# Nanobody edits against a TusA family sulfurtransferase

The site on this TusA family sulfurtransferase from a Candidatus Bathyarchaeota archaeon posed a mixed chemical problem. Aromatic and aliphatic side chains offered surface to bury, but they lay beside a strand edge and charged groups of both signs, which are costly to cover without polar partners. All structures and effects on binding described here were a model's predictions, not measurements.

Target sequence: MSSEISSKPHVIDVRGYSCPYPQYFTMRALRTLREDEVLEILLDNLPSLEIVQDYARKHGCKSVSAEKIGDNVWKITIRK

Starting nanobody (VHH): QVQLVESGGGLVQAGDSLRLSCAASGLDLFFYIMGWFRQAPGREREFVASIYRNGRARYGTDSVKGRFAISRDNAKNTMYLQMNSLKPEDTAVYYCAARDVISLSLEYDYWGQGTQVTVSS

Structure prediction before any mutation:
């Protein structure tokens, strides 16, 4: 099987939400993904930055990283 | 069933103001990012403004920013676009749109039928 399995990343935009909603939305999005699929999360709530990453690590995701991509905007990348 | 219904459009003169409304039914706006788009004849649909749950707004161009103000009334399940200092180049059909926070894309899921705004010089 070739590169056609690799498609656009799955993205959710949870900017404008505070705890616990970024974690809640991340949980719901991850349940719809298959193993090895990648979820990107856009957020602007600083306390949620660590909370969402910790949630993903605790629930067995294969990798988790975060980067600042704009003024008060972070992107978390999770591989399920 | 989800419905977005725009209202408040009309024919006005340059310099006038209009307030557009978007009434939502069949969805709880708490779980949606809301936006306004517009399409002038022969042109691509363009982003005008969006508003997050916490009231933070984003605007498409500098010419819109400062003249237009997006807002939301969560109790009425309604979004608004206040348009001030209207110019003929603002003439378009204006659409409200909603994007489910967990839709796994940044594309808008629901669209209204549009309301015509015509600004004469």
């Amino acid at each position: 099987m070739s590169s056609e399995i690799s498609s656009k990343p799955h993205v959710i935009d949870v900017r404008g939400y505070s705890c616990p909603y970024p974690q809640y939305f991340t949980m719901r999005a991850l349940r719809t993904l298959r193993e090895d699929e990648v979820l990107e999360i856009l957020l602007d709530n600083l306390p949620s930055l660590e909370i969402v990453q910790d949630y993903a690590r605790k629930h067995g995701c294969k990798s988790v990283s975060a980067e600042k991509i704009g003024d008060n905007v972070w992107k978390i990348t999770i591989r399920k | 069933q989800v419905q977005l219904v725009e209202s408040g459009g009309g024919l006005v003169q340059a310099g006038d103001s209009l307030r557009l409304s978007c009434a939502a039914s069949g969805l709880d706006l708490f779980f949606y990012i809301m936006g306004w788009f517009r399409q002038a004849p022969g042109r691509e649909r363009e982003f005008v403004a969006s508003i997050y749950r916490n009231g933070r707004a984003r605007y498409g161009t500098d010419s819109v920013k400062g003249r237009f103000a997006i807002s939301r009334d969560n109790a009425k399940n309604t979004m608004y676009l206040q348009m001030n200092s209207l110019k003929p180049e603002d003439t378009a059909v204006y659409y409200c749109a909603a994007r489910d926070v967990i839709s796994l894309s940044l594309e808008y899921d629901y669209w209204g039928q549009g309301t015509q705004v015509t600004v004469s010089s």

Residues were numbered sequentially along each chain, not by an antibody scheme. Every edit was to the binder, and each mutant was compared with the parent sequence, meaning the best design up to that point.

Mutant 1 combined Phe30→Gln and Arg99→Ser. Phe30, in CDR1, had rested against target Tyr17 and Tyr21, with a backbone hydrogen bond to Tyr17, while Arg99, in CDR3, had formed a salt bridge with target Asp13. Where these edits were made, predicted affinity fell steeply. The model could not place the binder reliably. Losing the aromatic contact, the charge pair or both could have been responsible.

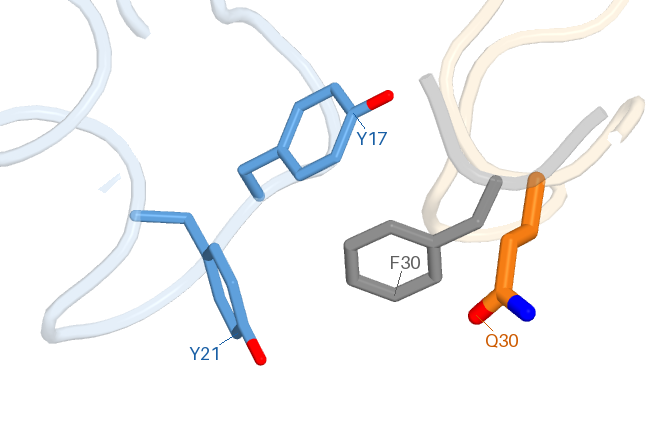
Phe30→Gln laid onto the parent's pose near target Tyr17 and Tyr21, with the old side chain gray, the new one orange and target residues blue. These views use one predicted model apiece and draw its polar contacts as dashes; a bond that most other predictions lack is treated as absent in the text.

Mutant 2 made Ile102→Leu in CDR3, where isoleucine had lain against the target's helical Phe25 and Arg28. This edit tended to improve predicted binding, and the mutant became the parent sequence. Leucine kept both partners, while binder Leu104 gained target Ala29 and binder Val101 lost target Val14. Moving the branch away from the backbone perhaps let the loop settle better against the helix.

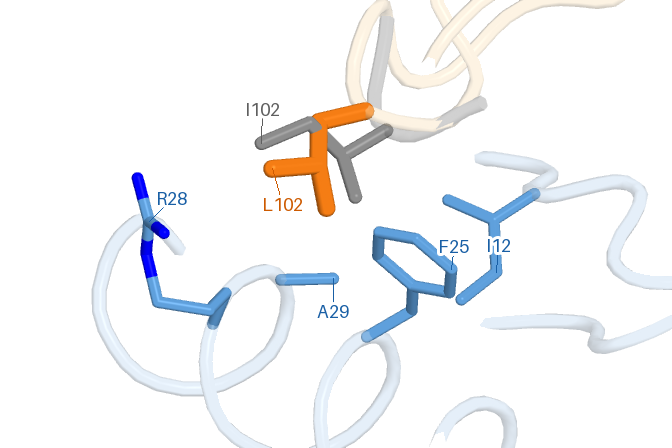
Ile102→Leu beside target Ile12, Phe25, Arg28 and Ala29.

Mutant 3 introduced Phe31→Tyr at a CDR1 position touching target Phe25. The result was no real shift in predicted binding, and the edit was not kept. Tyrosine held the same contact, although binder Leu104 lost target Ala29. The shared ring probably did the work, with little to gain from a hydroxyl.

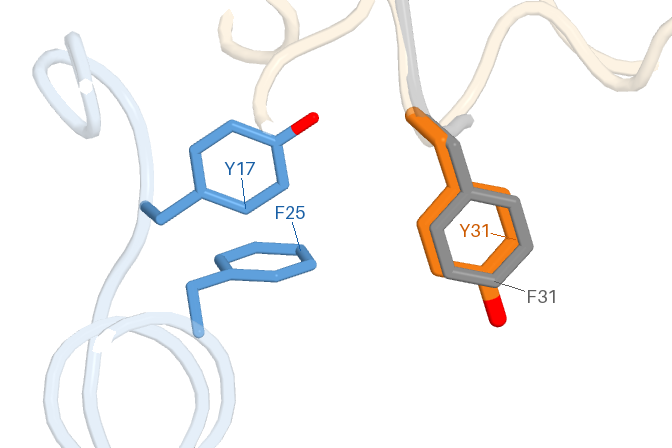
Phe31→Tyr near target Tyr17 and Phe25.

Mutant 4 paired Leu102→Phe with Leu104→Asp in CDR3. Leu102 had met target Phe25 and Arg28; Leu104 had covered target His10, Ala29 and Leu33 and hydrogen-bonded to Val11, backbone to backbone. Carrying both edits, the binder was predicted to bind far worse than the parent sequence. Phe102 retained its partners, but Asp104 only grazed target Pro9, His10 and Val11, and binder Ser105 lost its backbone bond to Val11. A carboxylate on a largely nonpolar patch plausibly loosened the strand pairing, though the phenylalanine may have contributed.

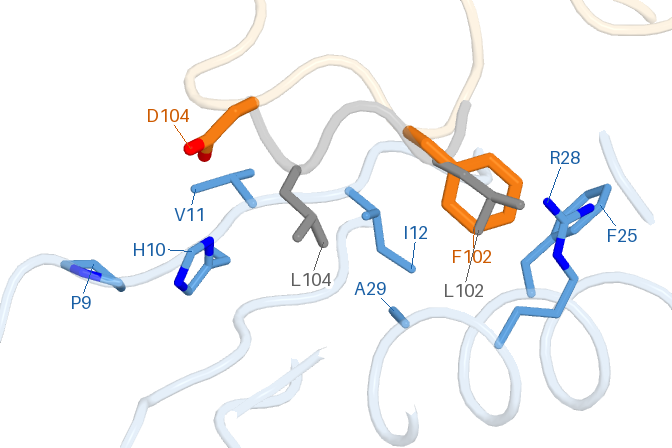
Leu102→Phe and Leu104→Asp among target Pro9, His10, Val11, Phe25, Arg28 and Ala29.

Mutant 5 carried Val101→Ile and Leu104→Ile. Val101, also in CDR3, had sat against target Tyr17 and Phe25, and Leu104 against His10, Ala29 and Leu33. With these edits, modelled affinity dropped sharply, and no dependable binding geometry emerged. Both preserved hydrophobicity, which suggested that size or branching mattered at one or both positions.

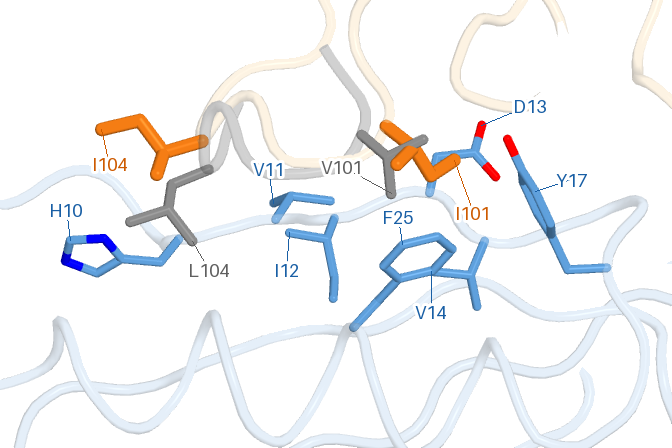
Val101→Ile and Leu104→Ile with target His10, Val11, Val14, Tyr17 and Phe25.

Mutant 6 made Asn54→Met in CDR2, where asparagine had touched target Gly16. The edit tended to worsen predicted binding. Methionine still reached Gly16, binder Tyr52 and Arg56 joined it there, and binder Leu106 met target Asp13, but binder Phe30 stopped leaning on the side of target Tyr17. The longer side chain may have shifted the binder, trading an aromatic contact for less useful ones.

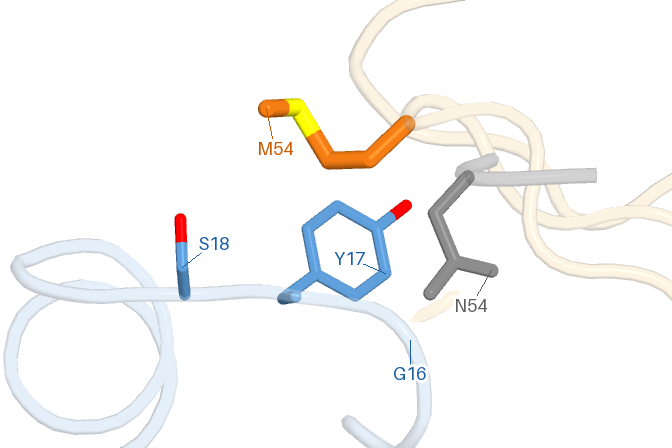
Asn54→Met next to target Gly16, Tyr17 and Ser18.

Mutant 7 introduced Ile33→Lys and Val101→Phe. Ile33, in CDR1, had bordered target Asp13, and Val101 had contacted Tyr17 and Phe25. What followed was a large decline in predicted binding, with the binder's position left uncertain. Lysine might in principle have paired with Asp13, but either its charge or the bulk of the new ring could have disrupted the fit.

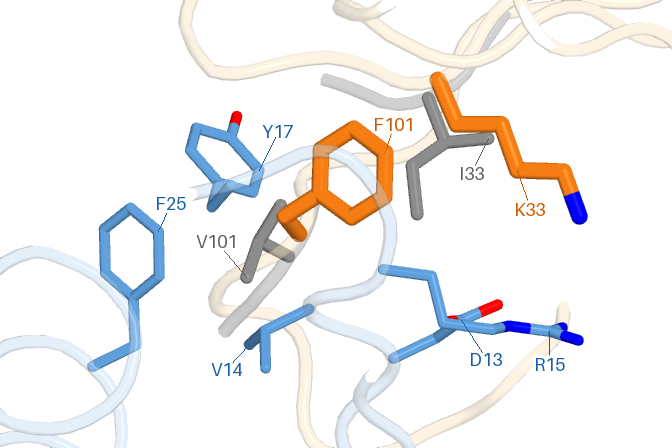
Ile33→Lys and Val101→Phe near target Asp13, Val14, Arg15, Tyr17 and Phe25.

Mutant 8 joined Val101→Ile, facing target Tyr17 and Phe25, with Leu104→Asp, facing His10, Ala29 and Leu33. Carrying these, the binder was expected to bind much more weakly than the parent sequence. No trustworthy complex was obtained. Each edit had already appeared in a poor mutant, but never alone, so the blame could not be divided.

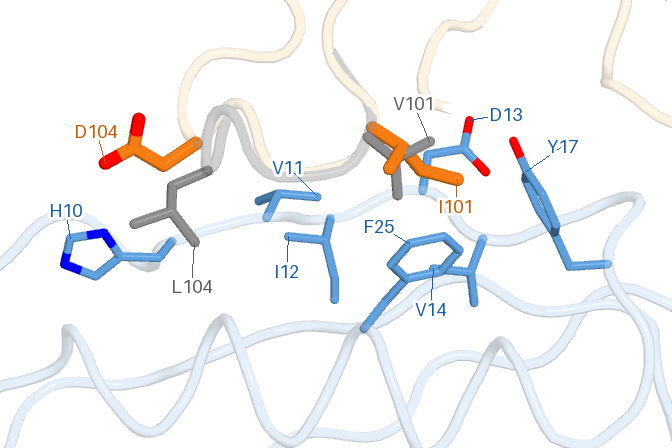
Val101→Ile and Leu104→Asp with target His10, Val11, Val14, Tyr17 and Phe25.

Mutant 9 placed Val101→Tyr and Leu104→His at the same positions, against the target's aromatic pair and its His10, Ala29 and Leu33 patch respectively. Where both were made, computed affinity fell heavily, and the model again found no convincing placement. Rigid, partly polar rings presumably fitted badly in at least one of these aliphatic positions.

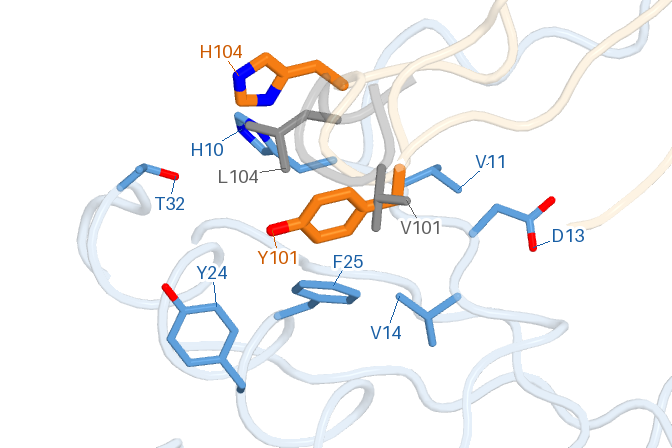
Val101→Tyr and Leu104→His among target His10, Val11, Val14, Tyr24, Phe25 and Thr32.

Mutant 10 made Arg53→Lys and Arg58→Lys in CDR2. Arg53 had lain on target Tyr17, and Arg58 close to the similarly charged target Arg15. The pair tended to leave predicted binding alone and was not adopted. The lysines kept these relationships, while binder Leu104 lost target Ala29. Neither guanidinium seemed essential, and any repulsion from Arg15 would have remained.

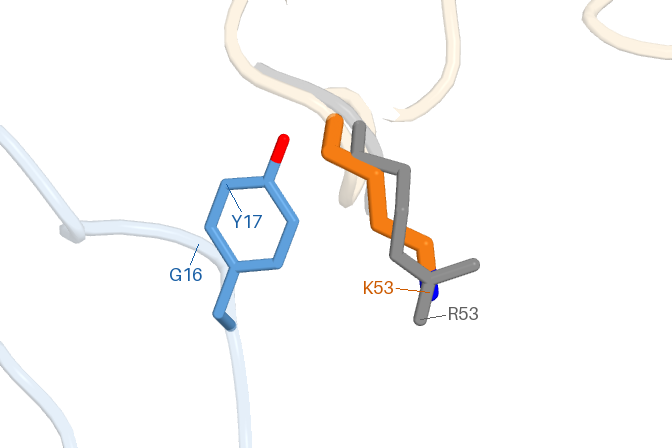
Arg53→Lys beside target Gly16 and Tyr17.

Mutant 11 introduced Ile33→Asp, next to target Asp13, and Leu106→Tyr, where the CDR3 leucine had touched target Val11 and Leu42. This brought a severe decline in predicted binding, and the docking was unreliable. Repulsion between the aspartates and crowding by tyrosine were both plausible causes.

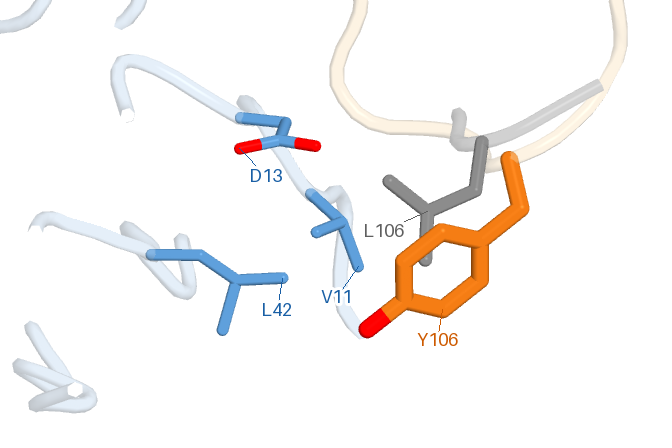
Leu106→Tyr laid onto the parent's pose near target Val11, Asp13 and Leu42.

Mutant 12 made Arg53→Pro at the position resting on target Tyr17. Carrying proline, the binder was predicted to bind worse than the parent sequence. The Tyr17 contact survived, so the contacts offered no explanation; proline may have strained the CDR2 backbone.

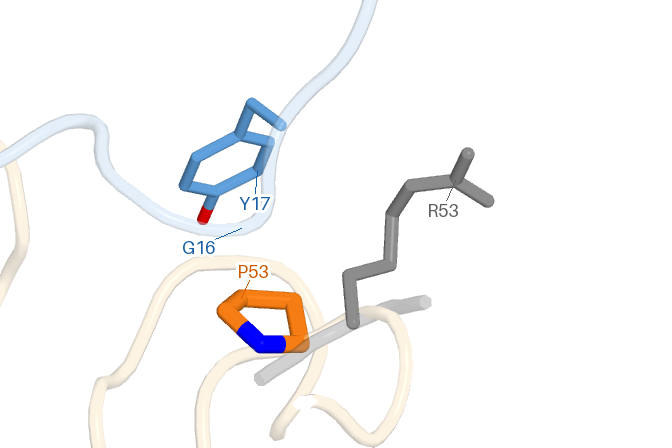
Arg53→Pro beside target Gly16 and Tyr17.

Mutant 13 combined Arg56→Lys in CDR2 with Arg99→Tyr. These arginines had formed salt bridges with target Asp44 and Asp13, respectively. Where both were replaced, predicted affinity plunged, and no clear binding mode remained. Lysine conserved the charge at 56, so losing the partner for Asp13 was the likelier cause, consistent with mutant 1 but not isolated.

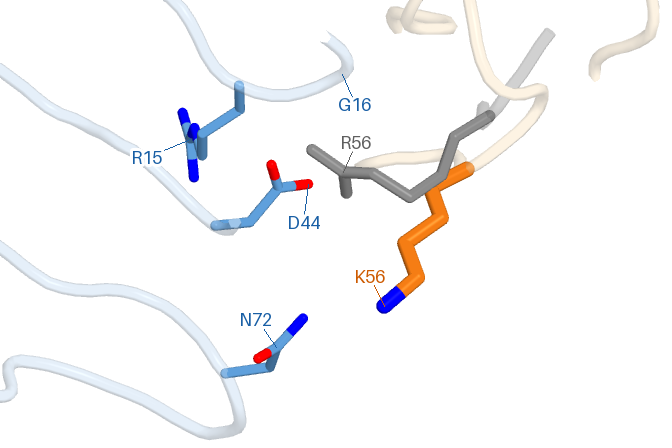
Arg56→Lys near target Arg15, Gly16, Asp44 and Asn72.

Mutant 14 carried Arg53→Leu and Arg56→Asn, replacing the residue on target Tyr17 and the salt-bridge partner of target Asp44. Together they tended to improve predicted binding, and this became the parent sequence. Leu53 stayed on Tyr17, while Asn56 only brushed Asp44, so that bridge appeared dispensable. Leucine may have suited the ring, or less positive charge may have helped near target Arg15; neither edit was tested alone.

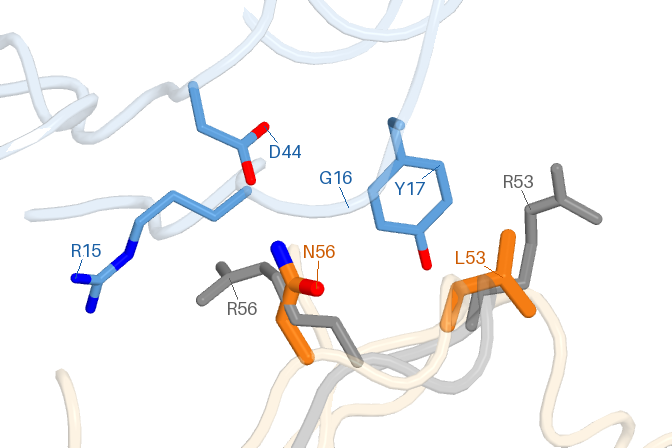
Arg53→Leu and Arg56→Asn with target Arg15, Gly16, Tyr17 and Asp44.

Mutant 15 introduced Asp100→Ser and Asp109→Gln in CDR3, where neither aspartate had touched the target consistently. The outcome was an improvement in predicted binding, and both edits passed into the parent sequence. The replacements also made no lasting contact, but binder Val101 regained target Val14, and binder Arg99 came near the like charge of target Arg15. The effect was probably indirect, through loop shape or overall charge.

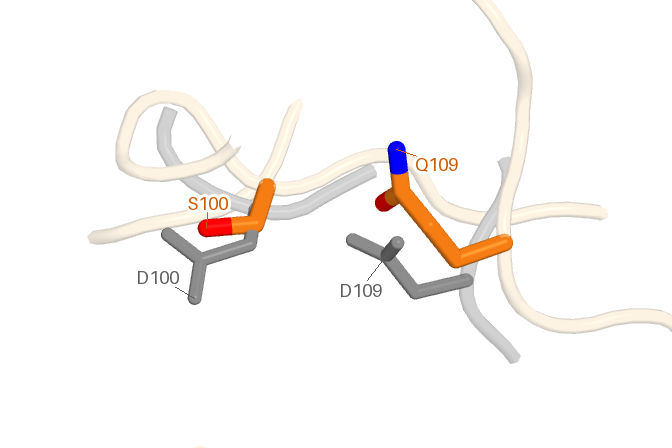
Asp100→Ser and Asp109→Gln, with no target residue close enough to be drawn.

Mutant 16 paired Val101→Ile with Leu106→Arg. Val101 had nestled against target Val14, Tyr17 and Phe25, and Leu106 against Val11 and Leu42. Carrying both, the binder was predicted to bind far worse than the parent sequence and could not be positioned with confidence. Arginine was probably a poor match for the aliphatic patch, although every mutant containing Ile101 had also fared badly.

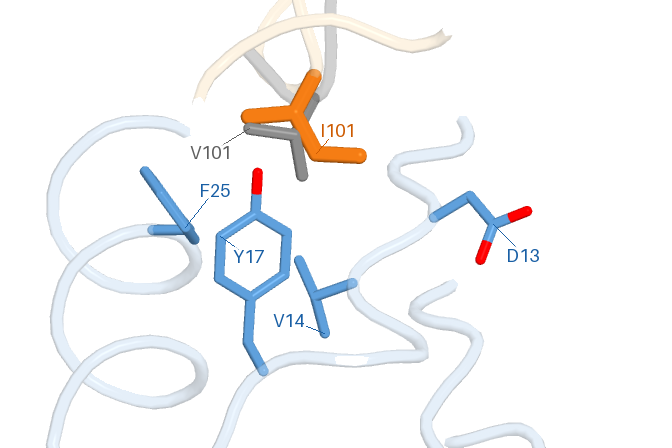
Val101→Ile near target Asp13, Val14, Tyr17 and Phe25.

The best design overall was mutant 15, which carried Arg53→Leu, Arg56→Asn, Asp100→Ser, Ile102→Leu and Asp109→Gln. It was predicted to bind far better than the starting nanobody, with moderate confidence in the modelled interface.

Final sequence: QVQLVESGGGLVQAGDSLRLSCAASGLDLFFYIMGWFRQAPGREREFVASIYLNGNARYGTDSVKGRFAISRDNAKNTMYLQMNSLKPEDTAVYYCAARSVLSLSLEYQYWGQGTQVTVSS

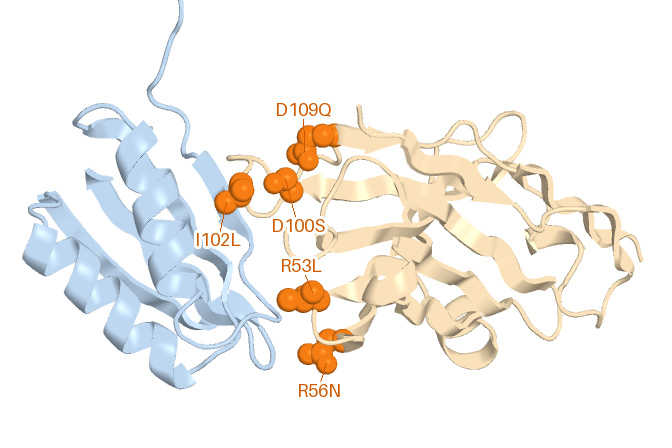
The final complex, with the target pale blue, the binder pale orange and side chains differing from the start as orange spheres.

For this target, the predictions favored an aliphatic CDR3: Val101 against target Val14, Tyr17 and Phe25; Leu102 against Phe25 and Arg28; Leu104 against His10 and Ala29; and Leu106 against Val11 and Leu42. The backbone of binder Leu104 and Ser105 paired with target Val11. Binder rings at 30 and 31 met the target's aromatics, while Arg99 supplied a salt bridge to target Asp13 and Tyr52, never edited, hydrogen-bonded to target Asp13 and Arg15.

Around that core, the predictions favored leucine at binder position 53 together with asparagine at 56, and neutral residues at 100 and 109. They disfavored proline at 53 and methionine at 54. Enlarging Val101, charging position 33, or replacing Phe30, Arg99, Leu104 or Leu106 always accompanied large predicted losses, though only in double mutants, so the individual cost of each remained uncertain.